# Substitutions in an antibody Fv against a viral HNH endonuclease

Target, a viral HNH endonuclease: MYISKKMKCISVNHGRSGMFKPGEIYMAQKLKSSTGSFYVRNSKGHLMFLNGGEGTKVMAHAMVIAEFEEVKDGDK

Starting Fv (H: marks the heavy chain and L: the light chain, each numbered sequentially): VH: EVQLVESGPALVKPTQTLTLTCSFSGFSLSTSGIDVSWIRQPPGKALEWLALIRRSDGSDYITYSSSLKTRLTISKDTSKSQVVLTMTNMDPVDTATYYCARTYHFDEGGRFFFYLWGRGTLVTVSS VL: QPVLTQPPSASGTPGQRVTISCSGSSSITGKSVVSWYQQVPGTAPKLLIYGPDFYSSGVPDRFSGSKSATSASLAISGLQSEDEADYYCAATDSSLKIPGVFGGGTKLTVL

The predicted pose of the binder on its target:
Amino acid sequence: MYISKKMKCISVNHGRSGMFKPGEIYMAQKLKSSTGSFYVRNSKGHLMFLNGGEGTKVMAHAMVIAEFEEVKDGDK
Amino acid sequence: EVQLVESGPALVKPTQTLTLTCSFSGFSLSTSGIDVSWIRQPPGKALEWLALIRRSDGSDYITYSSSLKTRLTISKDTSKSQVVLTMTNMDPVDTATYYCARTYHFDEGGRFFFYLWGRGTLVTVSS
Amino acid sequence: QPVLTQPPSASGTPGQRVTISCSGSSSITGKSVVSWYQQVPGTAPKLLIYGPDFYSSGVPDRFSGSKSATSASLAISGLQSEDEADYYCAATDSSLKIPGVFGGGTKLTVL
């Protein structure tokens, strides 16, 4: 069983513009029983972890690839 | 960004029991538990998986390498953010770098992979 | 005998494409999902790819994984000198009699 949440891309590292687009919404998923990070599918079809910023950033070592914020349902 | 750090003795005599600790630092994403494997690598040789401790439905599940099962014990202390591996009756052939690694279960079928590794700790078993 | 077989070595020149195979019994590679790890000498392994879709965030686009009926392959296009490392495949499943199996590793040399 999988759990999902919507994540809006806020920013993308200037060298990584082909992976995510600011303003677009991505579905983050993970297996409900998993102790690991949620993952998102980037624009090239690859799954990547939200492994930084307490689940808001895709990180390569210390470099931020992209930053996201959670989209709450039913907010007005 | 989460980091794992192995610690334990660098030198162990034959027949002694090895105790290794995997400590976690950095932030943890919104999960209540940590799934961890231990893997070792003798100098110049291949990686060998040893043990897994997994959290599922509020319980911990433990799986060992079948060839080493009688010598291994894995446990965790969530209050200290640590996982502990104990290996009894050490022998010179057990000389290796020991890694702890976070595991990820991508599906319900029990399949897993090692998405974040510690730096490893070399354990030499010699008289 | 090893459950997952990799060639012990592979080589290429800068800019070329290299593939590294990982084969085993059909119950392991044919229906299982393989993960790939890179180990630069003197460092810990790091995840590159799990299956055809999952890519670790720091992995360059020139790395890709594929699967046939009986084997998995890691491909590196546009080979660069920093790709010189050991590469391991693994098949791991806690429901199996042998839950964790690594291949023997492939030493990649960039000429």

Every structure and effect described here is a computational prediction, and none has been checked in the laboratory.

1. The first mutant combines H:Ile34 to Leu with H:Phe106 to Pro. H:Ile34, in CDR-H1, only grazes target Thr35. H:Phe106, in CDR-H3, lies against target Tyr39 and Leu47, and its backbone hydrogen-bonds to target Tyr2. The pair is predicted to be harmful, and the starting design remains the parent sequence. The mutant has no reliable modelled placement on the target. Proline is the likelier cause, since it removes an aromatic ring and constrains the backbone, but neither substitution is tried alone.

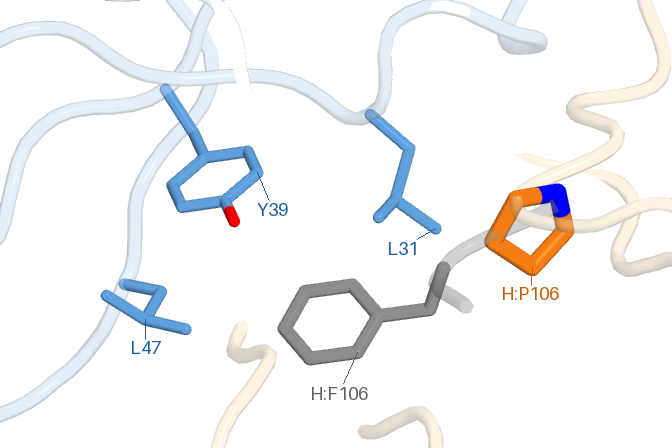
H:Phe106 to Pro beside target Leu31, Tyr39 and Leu47, with the old side chain in gray, the new one in orange and target residues in blue. Here and below, any dashes link polar atoms that lie close in one sampled model; only those that persist from model to model count as bonds in the text.

2. Next come H:Glu108 to Asp, H:Phe113 to Ser and L:Asp53 to Glu. In CDR-H3, H:Glu108 hydrogen-bonds to the backbone of target Met1 and rests on target Leu31, while H:Phe113 sits against target Phe49. L:Asp53, in CDR-L2, forms a salt bridge with target Arg41 and meets target Leu47 through both packing and a backbone-to-backbone hydrogen bond. The prediction is harmful, so the parent sequence stands. No dependable complex emerges. Both acidic substitutions keep their charge, whereas serine gives up a whole hydrophobic ring, which makes H:113 the main suspect without proving the case.

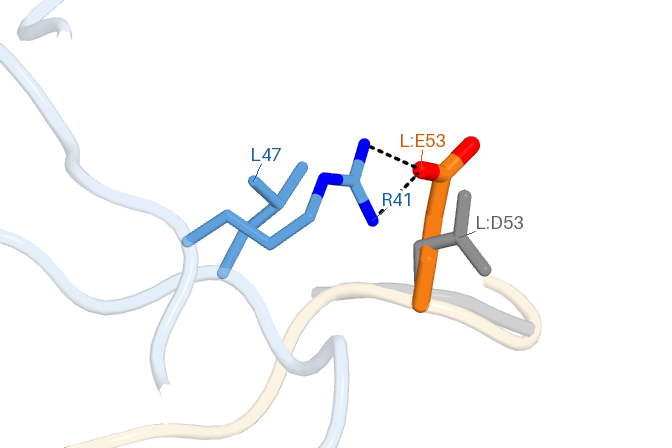
L:Asp53 to Glu, with target Arg41 and Leu47.

3. This mutant carries only L:Tyr55 to Ser. The CDR-L2 tyrosine leans on target His46, and its backbone pairs with that of target Leu47. The substitution is predicted to be harmful and is dropped. How the mutant would dock is uncertain. Serine can make the same backbone hydrogen bond, so the missing ring probably matters, either by covering target His46 or by holding the loop in shape.

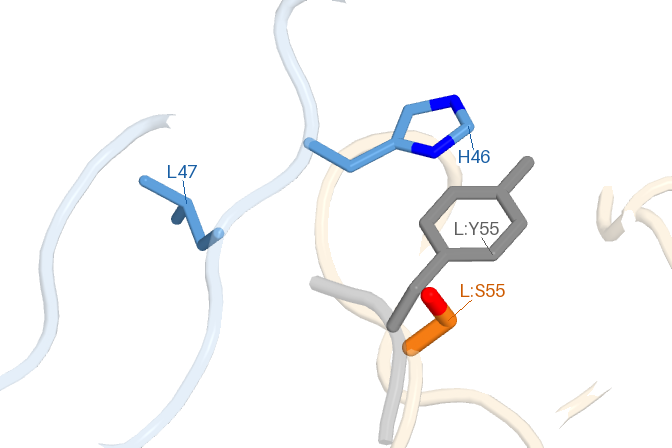
L:Tyr55 to Ser, with target His46 and Leu47.

4. H:Asp35 to Arg changes a CDR-H1 residue that fits against target Thr35 and hydrogen-bonds to it through both side chain and backbone. A harmful effect is predicted, leaving the parent sequence unchanged. The model finds no convincing arrangement of the two proteins. Aspartate is a short hydrogen-bond acceptor and arginine a long, positively charged donor, so both size and chemistry may be unsuitable beside this threonine.

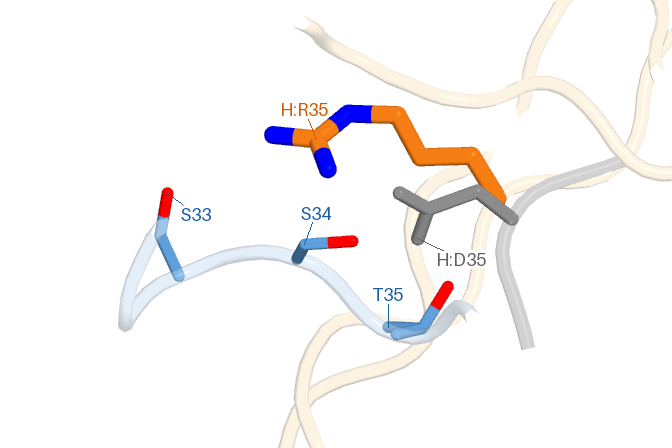
H:Asp35 to Arg, overlaid on the pose of the parent sequence, with target Ser33, Ser34 and Thr35.

5. Here H:Glu108 to Ser accompanies H:Phe113 to His. The glutamate reaches target Met1 and Leu31, and the phenylalanine touches target Phe49. Together they are predicted to be harmful, and neither is kept. The mutant's position on the target is unresolved. Histidine retains a ring, but a smaller and more polar one that may suit target Phe49 less well. Serine also shortens the reach of H:108, and the two effects cannot be separated.

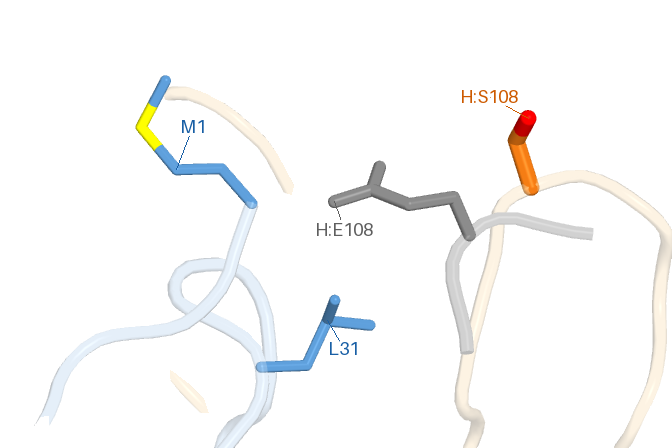
H:Glu108 to Ser, overlaid on the pose of the parent sequence, with target Met1 and Leu31.

6. The substitutions H:Tyr104 to His and H:Asp107 to Met both fall in CDR-H3. H:Tyr104 nestles among target Gly36, Tyr39 and Phe49 and hydrogen-bonds to the backbone of target Ser37. H:Asp107 just brushes target Tyr2 and Leu31. This mutant is predicted to be harmful and is set aside. It yields no trustworthy docked structure. Tyrosine offers a broad ring with a hydroxyl at its tip, and the shorter histidine may be unable to supply both the packing and the hydrogen bond, although the methionine could also contribute.

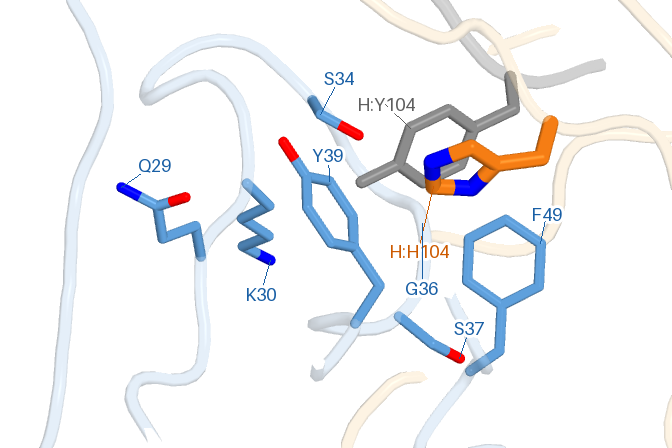
H:Tyr104 to His, with target Gln29, Lys30, Ser34, Gly36, Ser37, Tyr39 and Phe49.

7. H:Gly109 to Lys alters a CDR-H3 position that has no persistent contact with the target. It is predicted to be helpful, and this mutant becomes the parent sequence. The lysine makes no lasting contact either, so the interface does not explain the gain. One possibility is that replacing a flexible glycine steadies the loop.

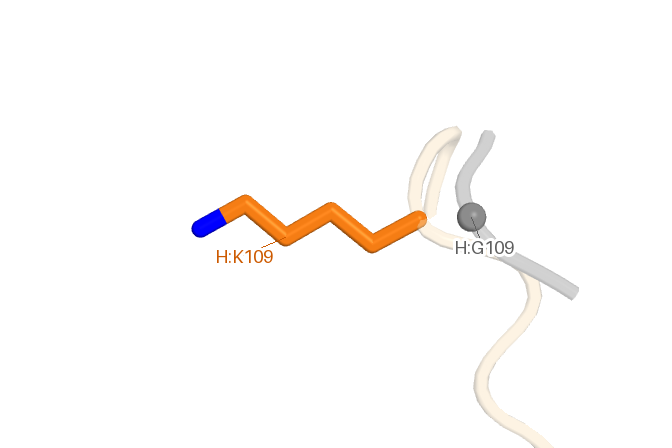
H:Gly109 to Lys, with no target residue near enough to be drawn.

8. L:Thr92 to Val changes a CDR-L3 residue that likewise has no regular contact with the target. The predicted effect is very harmful, and the threonine stays. The mutant cannot be placed with confidence, and no direct contact accounts for this. Valine has nearly the shape of threonine but lacks its hydroxyl, which may be needed within the antibody itself.

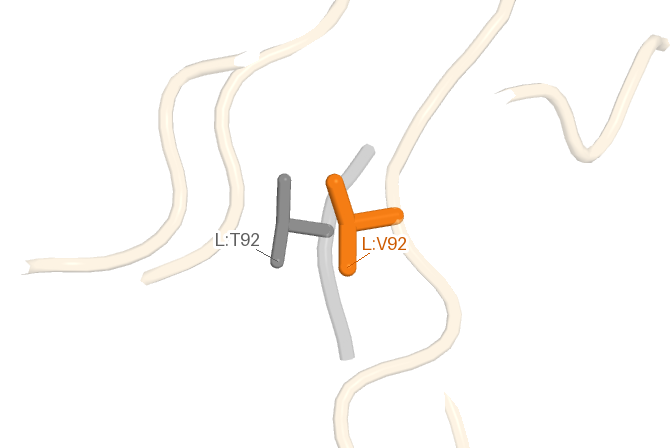
L:Thr92 to Val, with no target residue near enough to be drawn.

9. This mutant pairs H:Arg55 to Tyr with H:His105 to Leu. The arginine, in CDR-H2, skims target Ser33 and Thr35. The histidine, in CDR-H3, contacts target Leu31 and makes a backbone hydrogen bond to target Ser34. The combination is predicted to be helpful, and both substitutions enter the parent sequence. H:Tyr55 now lies against target Thr35, and H:Leu105 keeps the histidine's contacts, while H:Arg102 loses its hydrogen bond to the backbone of target Thr35. The new ring packing and a better hydrophobic match to target Leu31 are both plausible reasons, and either could dominate.

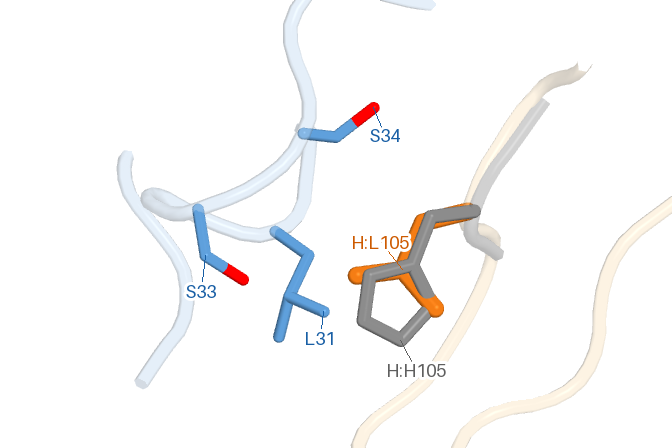
H:His105 to Leu, with target Leu31, Ser33 and Ser34.

10. CDR-H3 now receives H:Leu105 to Gln, H:Phe106 to Ile and H:Phe113 to Leu. In the parent sequence these residues meet target Leu31 and Ser34, target Tyr39 and Leu47, and target Phe49, respectively. The set is predicted to be very harmful and is not carried forward. H:Gln105 still touches target Leu31 but loses the backbone bond to target Ser34. H:Ile106 only grazes target Tyr2, Leu31 and Tyr39, and H:Leu113 scarcely reaches target Phe49. Elsewhere, H:Arg102 regains its hydrogen bond and L:Asp53 loses its salt bridge. The loosened packing suggests that hydrophobicity alone is not enough, and that this surface needs the reach and flat faces of the rings.

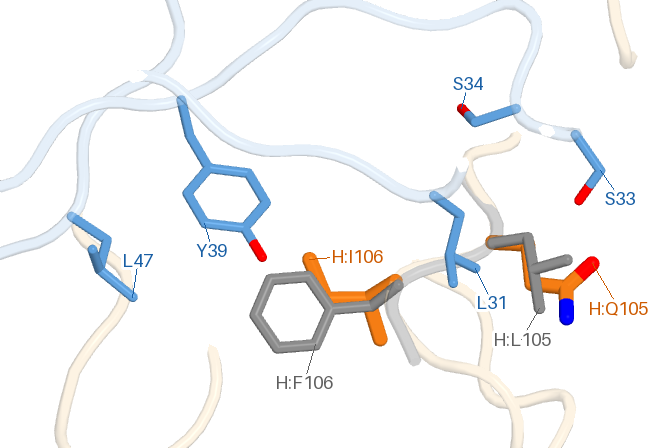
H:Phe106 to Ile and H:Leu105 to Gln, with target Leu31, Ser33, Ser34, Tyr39 and Leu47.

11. In CDR-L2, this mutant makes L:Asp53 to Glu, L:Ser56 to Glu and L:Ser57 to Ala. L:Asp53 engages target Arg41 and Leu47, and L:Ser56 has no consistent partner. L:Ser57 rests on target Ala60 and hydrogen-bonds to the backbone of target Met59. These substitutions are predicted to be helpful and give the new parent sequence. L:Glu53 keeps its contacts with target Leu47 but not the salt bridge, L:Glu56 lightly touches target Asn51 and Met59, and L:Ala57 stays on target Ala60 without the hydrogen bond. The contacts offer no clear explanation, though alanine may suit its nonpolar neighbor. Glutamate at L:53 is evidently tolerated in this setting, which points further toward the heavy-chain substitutions in mutant 2.

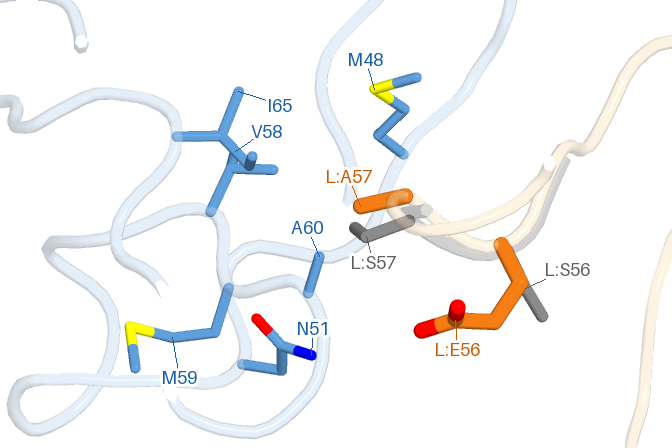
L:Ser57 to Ala and L:Ser56 to Glu, with target Met48, Asn51, Val58, Met59, Ala60 and Ile65.

12. H:Tyr115 to Val is tried with L:Ala57 to Val. The CDR-H3 tyrosine sits against target Phe49, and the alanine against target Ala60. The outcome is predicted to be very harmful, so both are discarded. H:Val115 still contacts target Phe49, and L:Val57 reaches target Met48 and Ile65 as well as Ala60, but L:Tyr55 loses its backbone pairing with target Leu47. The branched side chain at L:57 may push CDR-L2 out of position, in which case its extra packing comes at a cost. Losing the ring at H:115 could matter as well.

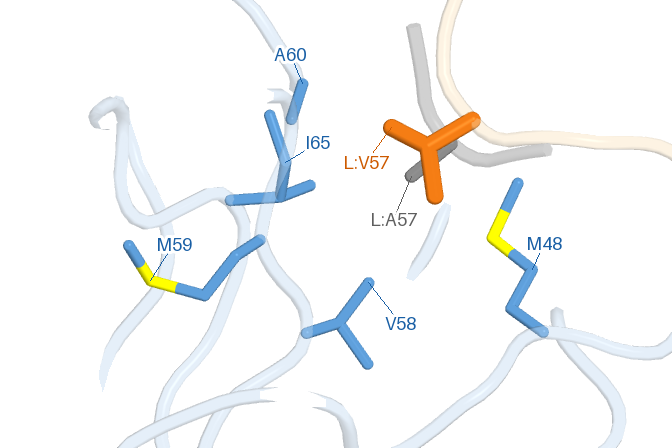
L:Ala57 to Val, with target Met48, Val58, Met59, Ala60 and Ile65.

13. This mutant joins H:Gly33 to Tyr with H:Phe106 to His. The CDR-H1 glycine is at the edge of target Thr35, while the phenylalanine covers target Tyr39 and Leu47. The prediction is very harmful, and the parent sequence is retained. H:Tyr33 gains no real contact despite its size. H:His106 leaves the phenylalanine's partners and only brushes target Tyr2 and Leu31. A polar ring seems a poor match for this hydrophobic patch, although replacing the glycine might also strain CDR-H1.

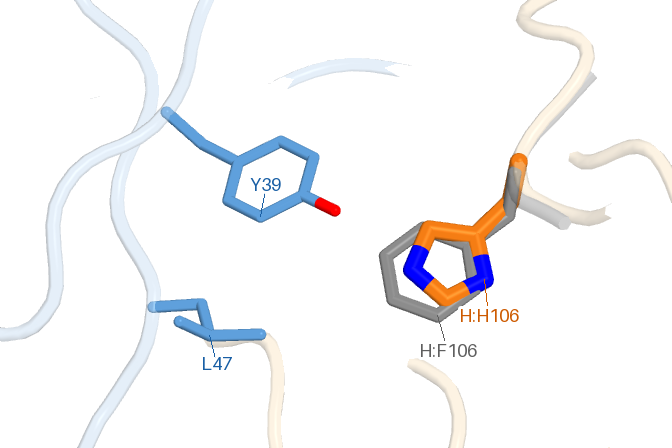
H:Phe106 to His, with target Tyr39 and Leu47.

14. H:Ile34 to Met comes with two reversions, L:Glu56 to Ser and L:Ala57 to Ser. The isoleucine is in slight contact with target Thr35, as is the glutamate with target Asn51 and Met59, and the alanine rests on target Ala60. The mutant is predicted to be very harmful and goes no further. H:Met34 remains peripheral, L:Ser56 loses touch with the target, and L:Ser57 recovers its hydrogen bond to the backbone of target Met59. That bond is clearly not enough to make a better design. The result fits a benefit from L:Glu56 or L:Ala57, but methionine could instead be disturbing CDR-H1.

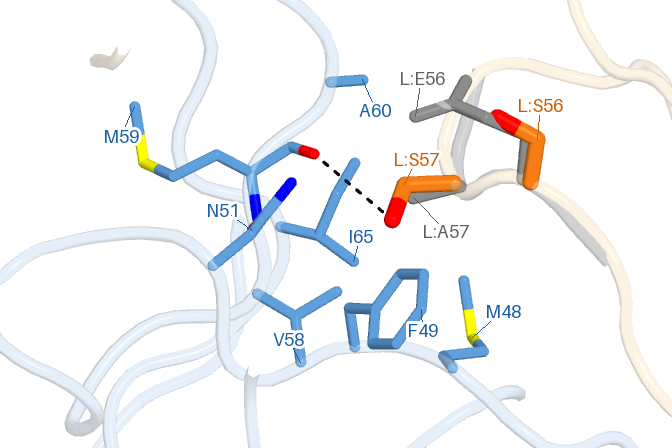
L:Ala57 to Ser and L:Glu56 to Ser, with target Met48, Phe49, Asn51, Val58, Met59, Ala60 and Ile65.

15. H:Glu108 to Gln changes a residue that now lies along target Tyr2 and Leu31 and hydrogen-bonds to the backbone of target Met1. It is predicted to be harmless but brings no gain, so the parent sequence keeps glutamate. Glutamine preserves the packing and loses the hydrogen bond, suggesting that neither this bond nor the charge is essential. Length may matter, but the shorter residues in mutants 2 and 5 both came with the loss of H:Phe113.

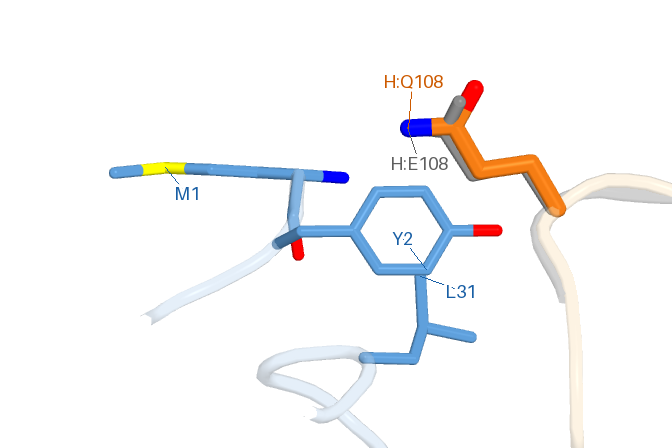
H:Glu108 to Gln, with target Met1, Tyr2 and Leu31.

16. H:Ser56 to Tyr places a ring at a CDR-H2 position with no stable target contact. The predicted effect is harmless, with no real improvement, and the substitution is not adopted. The tyrosine settles against target Ser33, and H:Arg54 gains a hydrogen bond to that residue's backbone. Such contacts with a small, polar loop residue may be worth only about as much as the water they displace.

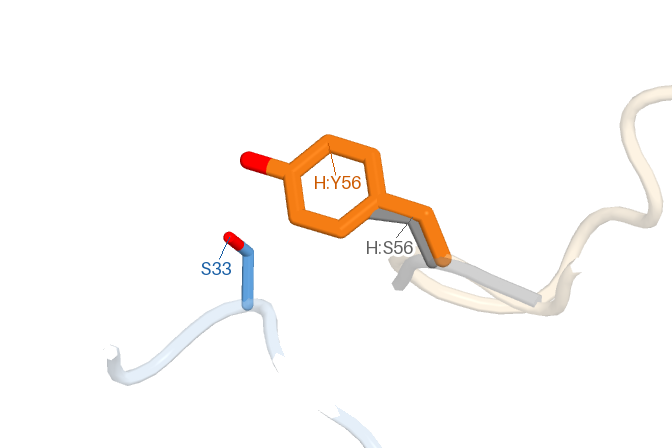
H:Ser56 to Tyr, with target Ser33.

The best design overall is mutant 11. It carries H:Arg55 to Tyr, H:His105 to Leu, H:Gly109 to Lys, L:Asp53 to Glu, L:Ser56 to Glu and L:Ser57 to Ala. It is predicted to be far better than the starting Fv, and its interface is modelled with confidence.

Final Fv: VH: EVQLVESGPALVKPTQTLTLTCSFSGFSLSTSGIDVSWIRQPPGKALEWLALIRYSDGSDYITYSSSLKTRLTISKDTSKSQVVLTMTNMDPVDTATYYCARTYLFDEKGRFFFYLWGRGTLVTVSS VL: QPVLTQPPSASGTPGQRVTISCSGSSSITGKSVVSWYQQVPGTAPKLLIYGPEFYEAGVPDRFSGSKSATSASLAISGLQSEDEADYYCAATDSSLKIPGVFGGGTKLTVL

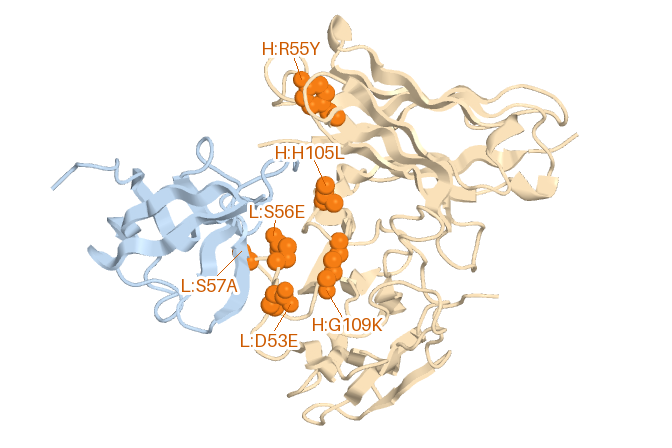
The whole final complex, with the target in pale blue, the binder in pale orange and the side chains that differ from the start as orange spheres.

For this target, the predictions favor aromatic side chains over the patch formed by target Tyr39, Leu47 and Phe49. H:Tyr104, H:Phe106, H:Phe113, H:Tyr115 and L:Phe54 provide them. Every mutant that replaces one of these heavy-chain rings with histidine or a nonaromatic residue fares worse, though always alongside other substitutions. Next to this patch, the predictions favor backbone pairing of L:53 and L:55 with target Leu47, a tyrosine at L:55 against target His46, and a small residue at L:57 facing target Ala60. The best design also keeps a salt bridge from the framework residue L:Asp61 to target Lys44, which no mutant probes.

At target Thr35, the preferred arrangement is the short, acidic H:Asp35 with H:Tyr55 packed alongside. Target Leu31 is met by the hydrophobic H:Leu105 and by either glutamate or glutamine at H:108. Away from the interface, lysine is favored over glycine at H:109 and threonine over valine at L:92. The predictions argue against arginine at H:35, serine at L:55, shrinking the central rings, and adding bulk that may disturb the backbone pairing. They also show that an added hydrogen bond or packing contact does not by itself make a better design.